An exposed β-strand poses a double chemical problem for a binder. Its backbone and polar side chains give up hydrogen bonds to water when they are covered, so they need new partners at the proper distance and angle, while the nonpolar side chains among them need a surface of matching shape. The site considered here, on an N-acetyltransferase from Flavobacteriaceae, combined such strands with neighboring loops and helices. The binder was a helical minibinder of 76 residues.

Target sequence: MKIILETKRLYLREFMLNDGFYFYHLNKDPEVLKYTGDIPFNSVEEATLFIKNYSDYKINGFGRWAVCLKNSNDFIGWCGLKKDLKTNEVDLGFRIFKNQWQNGYATEAALACVNYGFSELNLTKIIGRAYVVNKASINVLAKCNFNFKKNIIYHQQPAVLYIIENDTNKKNIS

Starting binder sequence: MSKREEVRRIFKEELEEEDEVIEELIKTLKEEQIDELLELYEEYIRELKKAEPEDKEEVSLRFMEKLLEFLERVRR

Predicted structure:
Amino acid sequence: MKIILETKRLYLREFMLNDGFYFYHLNKDPEVLKYTGDIPFNSVEEATLFIKNYSDYKINGFGRWAVCLKNSNDFIGWCGLKKDLKTNEVDLGFRIFKNQWQNGYATEAALACVNYGFSELNLTKIIGRAYVVNKASINVLAKCNFNFKKNIIYHQQPAVLYIIENDTNKKNIS
Amino acid sequence: MSKREEVRRIFKEELEEEDEVIEELIKTLKEEQIDELLELYEEYIRELKKAEPEDKEEVSLRFMEKLLEFLERVRR
Repeated sequence: MKIILETKRLYLREFMLNDGFYFYHLNKDPEVLKYTGDIPFNSVEEATLFIKNYSDYKINGFGRWAVCLKNSNDFIGWCGLKKDLKTNEVDLGFRIFKNQWQNGYATEAALACVNYGFSELNLTKIIGRAYVVNKASINVLAKCNFNFKKNIIYHQQPAVLYIIENDTNKKNIS
Repeated sequence: MSKREEVRRIFKEELEEEDEVIEELIKTLKEEQIDELLELYEEYIRELKKAEPEDKEEVSLRFMEKLLEFLERVRR
């Protein structure tokens, strides 16, 4: 188990093969899949294979992470950073099991990931995408101080693009 | 510029949609649906120009919600 960061109530760790069960159930809801672009899995075994082949940690030194409660070790979702190798843009993404919503967990994890991206990875910019119907995700991005950038179509659905920048890191790059 | 070329511009340049998806959409839209879409966009642009900076996000979200409703009707 490789822990990447901790918050008041959460720890974020790299994915483990046993997370396949949680990924299968997390990605079953077609309504949720429209908002994330994730591929639905046909079985726990298929989800486990996705985790086995998840290469972002090796390629980029970061990725999406399992979000776990400190007090129970329960897996409640994922949150983290993904680099688009084509554009070099880094996005923040998150998904929490529905039965864990309304606790501020998504915002808590997302804030920690943004801070990690700026302080440990020296990123200058992080983007966030949300489908227009996903008001909860838009609210999380707003609470993380992301700023609206533009309208987009993402996976054939109306969406919005948000951005957060770190001016301190911009000065250090020159 | 034709009405269909304007729809292509909006989806490609402003909304970053893929060419293949845009071509399929344009092929299936009736003239009245093209007119409806362009009117929706022009209303959005007018509201955006009048909006204060702090209100532009709301204007943009409202347009995208209406666009979603339009696309759902067309794809039915």

All structures and binding changes described here were predicted by computation, and none was observed in an experiment. Each mutant was made from the working design, meaning the best design up to that point, and was compared with it.

At the start, binder L15 in helix 1 formed a backbone-to-backbone hydrogen bond with target I153. In the following loop, binder E16 made a salt bridge with target K150, and binder E17 lay against I153. Helix 4 supplied most of the other contacts, running from binder E57, beside target F148 and Y162, to binder R75, beside target Q156.

The first mutant carried E13→M, in helix 1, and its predicted effect on binding was strongly unfavorable. The glutamate had only grazed target K150, yet with methionine the binder could no longer be placed reliably on the target. Losing a negative charge near that lysine may have mattered, but so slight a contact did not explain so large a change.

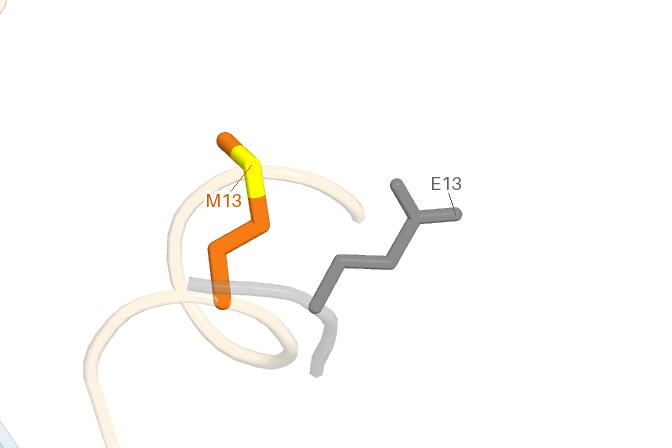
E13→M laid onto the earlier design's pose, with the old side chain gray and the new one orange; target residues, blue in close-ups, were too distant to be drawn here. Here and below, any dashes link polar atoms that lie close in one sampled model; the text goes by what most predictions agree on, which may be fewer bonds.

Relative to the working design, L68→Y in helix 4 made the modelled interaction with the target stronger. The leucine had rested on target P158. The tyrosine kept that contact and also reached V133, in a target loop. An aromatic ring offers a broad face that suits proline and valine, and spanning the two probably buried more nonpolar surface. The mutation was carried forward.

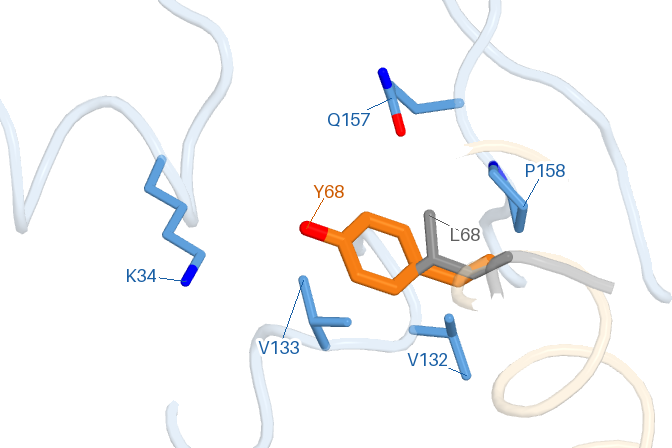
L68→Y, with target K34, V132, V133, Q157 and P158.

F63→P, also in helix 4, was judged likely to be detrimental to binding. The phenylalanine had only brushed target N151, and the proline made no lasting contact with the target. Elsewhere, binder E14 gained a backbone hydrogen bond to target K150, and binder L15 and E16 met target I152, but binder S60, L61 and E65 lost their packing against target F148, V160 and V132, respectively. Proline lacks the amide hydrogen that a helix needs, so it plausibly distorted helix 4 and displaced its neighbors. F63 was retained.

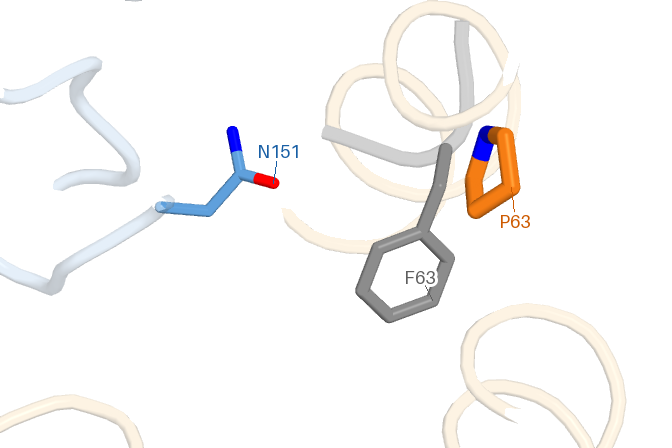
F63→P, with target N151.

Predicted binding by the double mutant E57→Q and E65→M, both in helix 4, trailed that of the working design. Glutamine 57 still touched target F148 and hydrogen-bonded to target Y162, but no longer packed against that tyrosine. Methionine 65 kept the glutamate's contact with target V132 and added V133, at the price of the salt bridge to target K135. Each mutation removed a negative charge from the interface, and their effects could not be separated. Neither was kept.

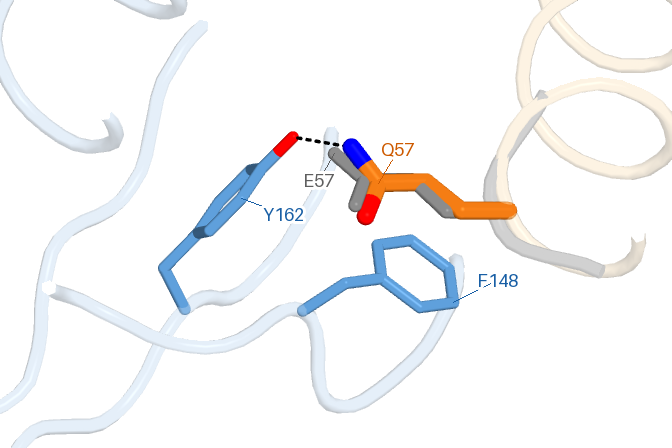
E57→Q, with target F148 and Y162.

So here was the deal with E57→I on its own: it was predicted to bind the target worse. Isoleucine stayed against target F148 but lost both the packing and the hydrogen bond with target Y162, and binder L61 came away from target V160. Aromatic neighbors do not necessarily call for a nonpolar residue. Glutamate can lay its methylene groups against a ring while its carboxylate accepts a hydrogen bond from a tyrosine hydroxyl, and that combination seemed to suit this spot. E57 stayed.

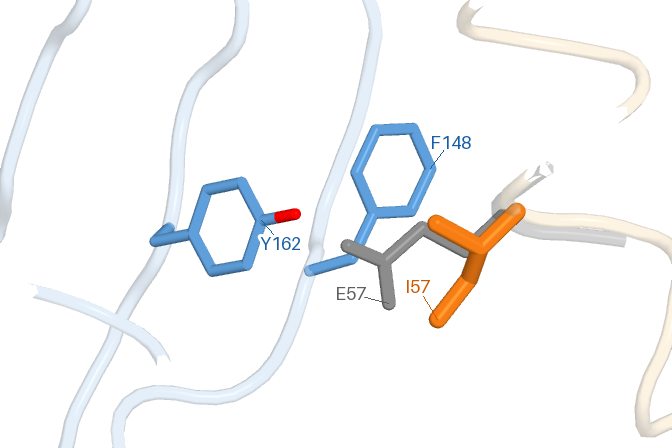
E57→I, with target F148 and Y162.

For Y44→R, in helix 3, the computed effect on binding was severely unfavorable. The tyrosine had made only glancing contact with target N151, and the arginine mutant gave no dependable arrangement of the complex, so there were no new contacts to interpret. One possibility was that the ring helped hold the binder's helices together, a job poorly suited to a flexible, charged side chain. The mutation was discarded.

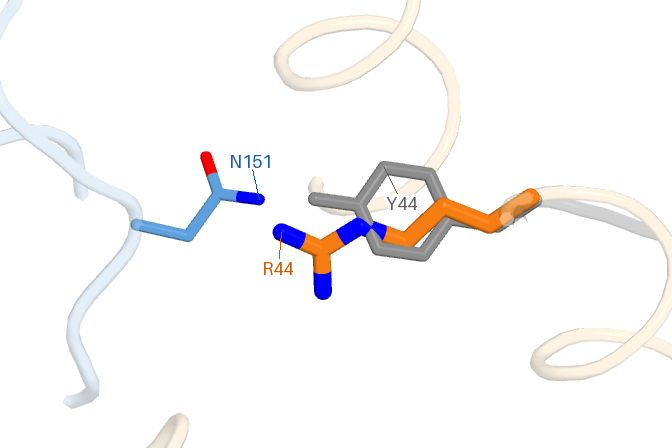
Y44→R laid onto the earlier design's pose, with target N151.

Compared with the working design, L15→P in helix 1 made the predicted interaction far weaker. The leucine had lain against target N151 and I153 while its backbone bonded to that of I153. With proline, no trustworthy binding position emerged. Proline restricts backbone geometry, cannot donate a backbone hydrogen bond and lacks leucine's reach, and any of these could have spoiled the pairing with the target strand. L15 remained.

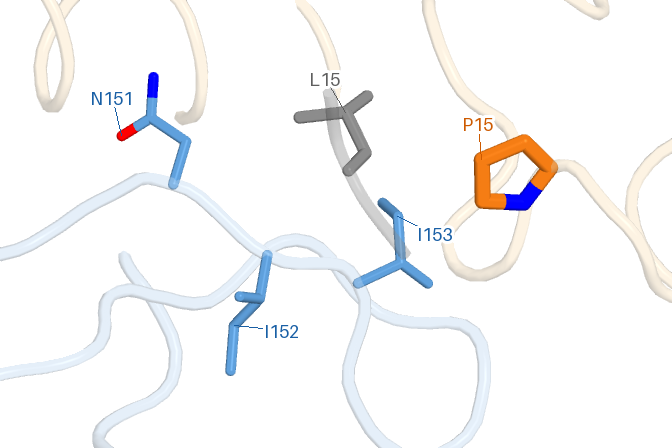
L15→P laid onto the earlier design's pose, with target N151, I152 and I153.

E42→K in helix 3, together with Y68→A in helix 4, was expected to be about neutral for binding. Position 42 had no persistent contact with the target as either residue. Alanine 68 still touched target P158 but no longer reached V133. Given the earlier gain from tyrosine, a penalty would have been a reasonable guess. The lysine may have compensated indirectly, or alanine may have been acceptable in itself; the contacts did not settle this. The working design kept E42 and Y68.

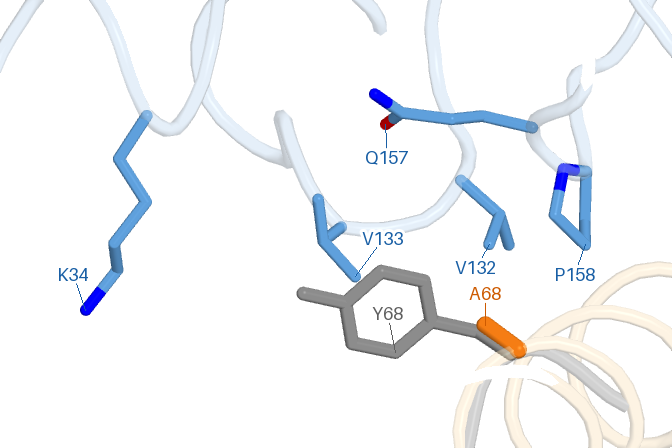
Y68→A, with target K34, V132, V133, Q157 and P158.

Modelled binding by the mutant with I26→L in helix 2 and S60→N in helix 4 surpassed that of the working design. Neither residue at position 26 engaged the target steadily. Serine 60 had sat against target F148, and asparagine preserved this while adding packing and hydrogen bonds with target N151, including one involving backbone. An amide can both donate and accept hydrogen bonds, which makes it a natural partner for an asparagine on an exposed strand. That made N60 the more plausible source of the gain, although a contribution from L26 could not be excluded. Both mutations were carried forward.

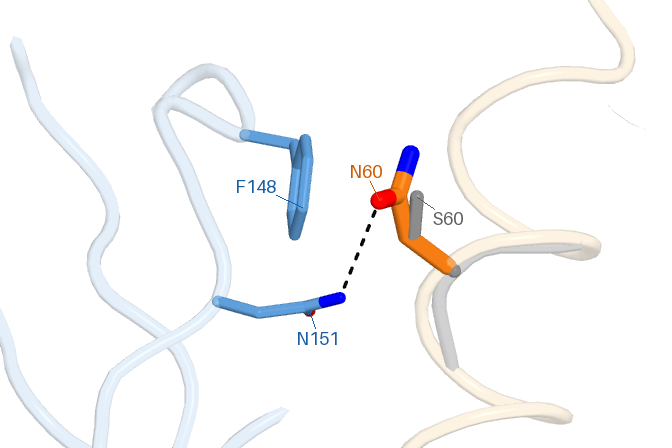
S60→N, with target F148 and N151.

With L71→Y, farther along helix 4, the upshot was a mutant predicted to bind about the same. Leucine and tyrosine each leaned on target P158, and the added ring and hydroxyl found no further partner. Unlike the same exchange at position 68, this one did not extend the interface, and L71 was left in place.

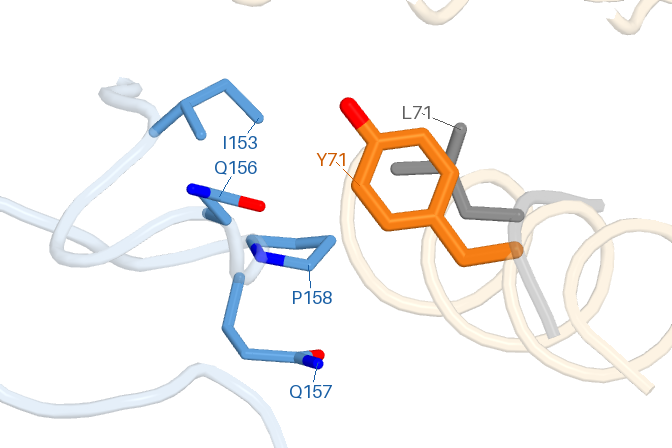
L71→Y, with target I153, Q156, Q157 and P158.

The prediction for L71→W put its effect on binding down as unfavorable. Tryptophan touched target I153, Q156 and Q157 as well as P158, but binder R75 lost its hydrogen bond to the backbone of Q156. The bulky indole may have crowded this stretch of the target, trading a useful polar interaction for packing of lesser value. A wider footprint was no guarantee of a better fit, and the mutation was dropped.

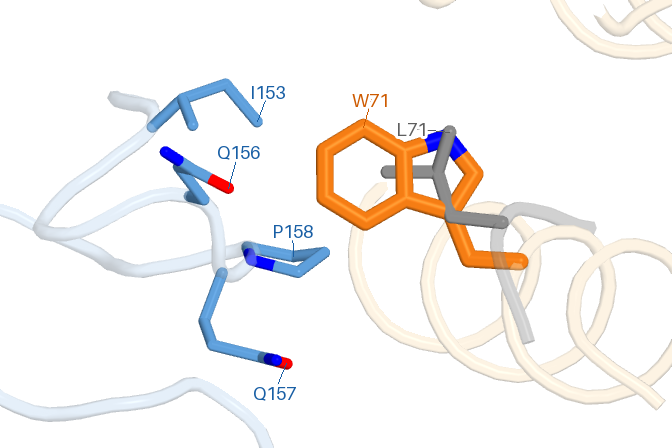
L71→W, with target I153, Q156, Q157 and P158.

Relative to the working design, E17→H, in the loop after helix 1, made the computed interaction much weaker. Histidine lay on target I153 as glutamate had, but the backbone pairing around it shifted. Binder E16 now formed backbone-to-backbone hydrogen bonds with target N151 and I153 and touched I152, while binder L15 lost its bond to I153. Binder N60 also lost its backbone hydrogen bond with N151, and binder V21 left target Q156. The loop appeared to have slipped into a less favorable register along the strand. The histidine was not kept.

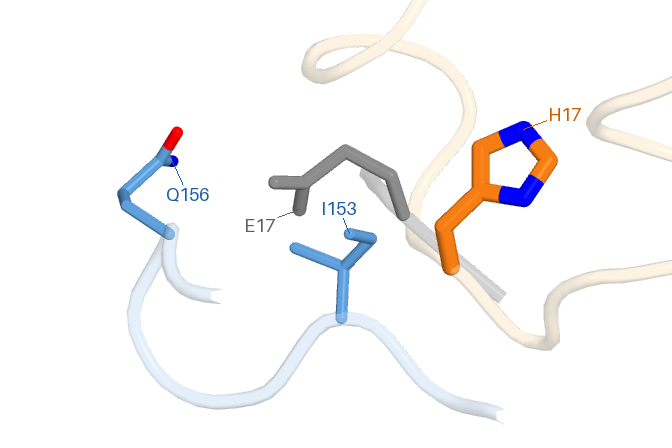
E17→H, with target I153 and Q156.

L15→M was predicted to be detrimental to binding. Methionine preserved the leucine's contacts with target N151 and I153, including the backbone bond, and added I152. Binder F11 also reached I153, and binder Y44 gained a hydrogen bond to N151, but binder N60 lost its backbone hydrogen bond with that same residue. The longer side chain perhaps rearranged the polar groups around N151 at a cost that the extra packing could not repay. Leucine was retained.

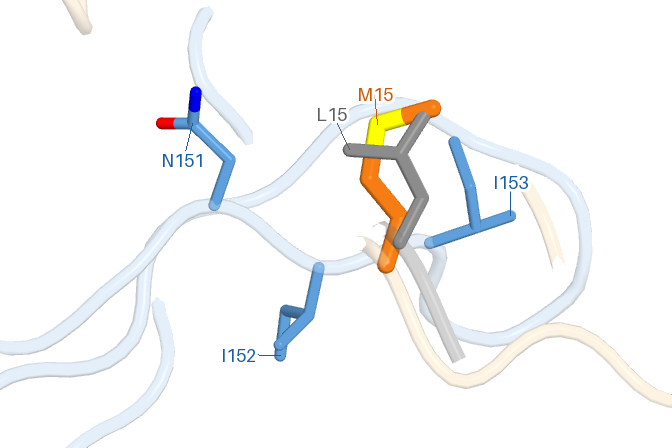
L15→M, with target N151, I152 and I153.

Computed binding by the mutant combining V21→L in helix 2 with E57→Q fell far behind that of the working design. Leucine 21 touched target Q156 just as valine had. Glutamine 57 held the hydrogen bond to target Y162 but packed against neither it nor F148, and binder N60 lost all its interactions with target N151. This suggested that the early part of helix 4 had shifted. Neither mutation could be blamed alone, although every mutant that replaced E57 had fared worse. Both were set aside.

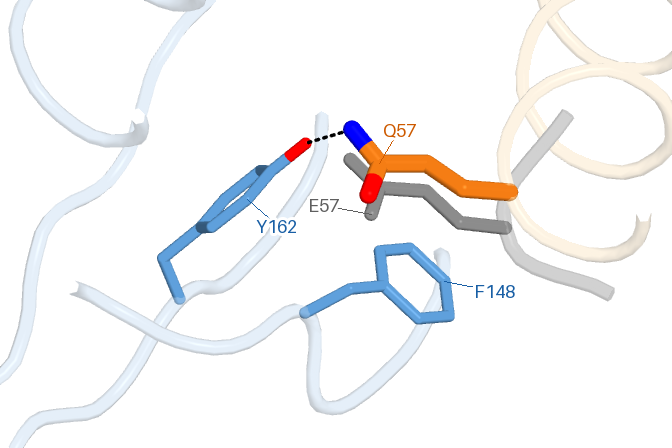
E57→Q, with target F148 and Y162.

Here was how things stood with L15→F: it was predicted to bind far worse. Like methionine, phenylalanine kept the leucine's contacts and added target I152. Again binder Y44 gained a hydrogen bond to target N151 while binder N60 lost its backbone bond there. The repetition supported the idea that a longer or bulkier residue at position 15 disturbed this polar network. The contacts did not explain the greater penalty, though a rigid ring may have been harder to accommodate. The working design was unchanged.

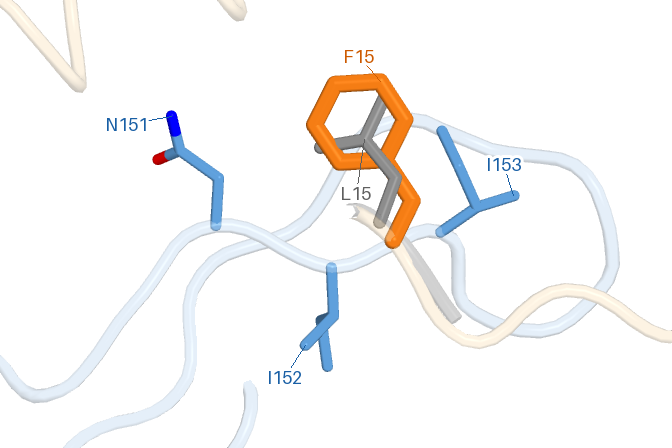
L15→F, with target N151, I152 and I153.

For the loop mutation E17→A, the predicted effect on binding was favorable. Alanine maintained the contact with target I153, and binder F11 now settled against that isoleucine too, while binder E65 lost its packing on target V132. The hydrogen bonds of binder L15 and N60 survived. A methyl group apparently supplied all the nonpolar contact needed here, without the charge of glutamate or the bulk of histidine. The mutation was adopted.

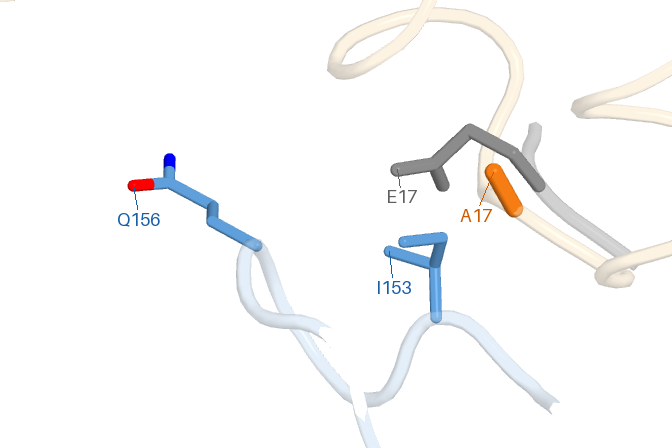
E17→A, with target I153 and Q156.

The best design overall therefore carried E17→A, I26→L, S60→N and L68→Y. It was predicted to bind far better than the starting design, and its interface was modelled with confidence.

Final binder sequence: MSKREEVRRIFKEELEAEDEVIEELLKTLKEEQIDELLELYEEYIRELKKAEPEDKEEVNLRFMEKLYEFLERVRR

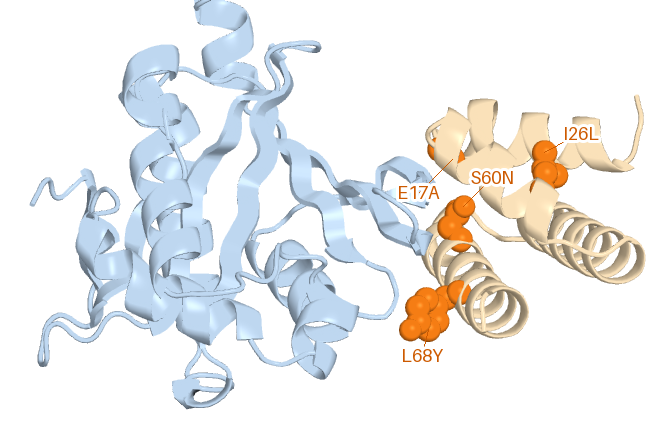
The whole final complex, with the target pale blue, the binder pale orange and the side chains that differ from the start as orange spheres.

Taken together, the predictions favored a binder that preserved its hydrogen bonds to the target strand from K150 to I153. On the binder, that meant leucine at 15 with its backbone paired to target I153, a small nonpolar residue at 17, and probably asparagine at 60 to engage target N151, though that residue was only introduced alongside L26. Glutamate was preferred at 57, against target F148 and Y162. The best design also retained salt bridges from binder E16 and E65 to target K150 and K135, neither of which was tested alone.

Around target P158, the predictions favored a largely nonpolar helical face made of binder M64, L67, Y68 and L71. Tyrosine did better than leucine at 68, where it reached target V133, while leucine sufficed at 71 and left binder R75 bonded to target Q156. They disfavored proline at binder positions 15 and 63, methionine or phenylalanine at 15, histidine at 17 and tryptophan at 71, as well as the replacements tried for E13 and Y44, which hardly met the target. At this site, added contact tended to help predicted binding only when the existing hydrogen bonds stayed intact.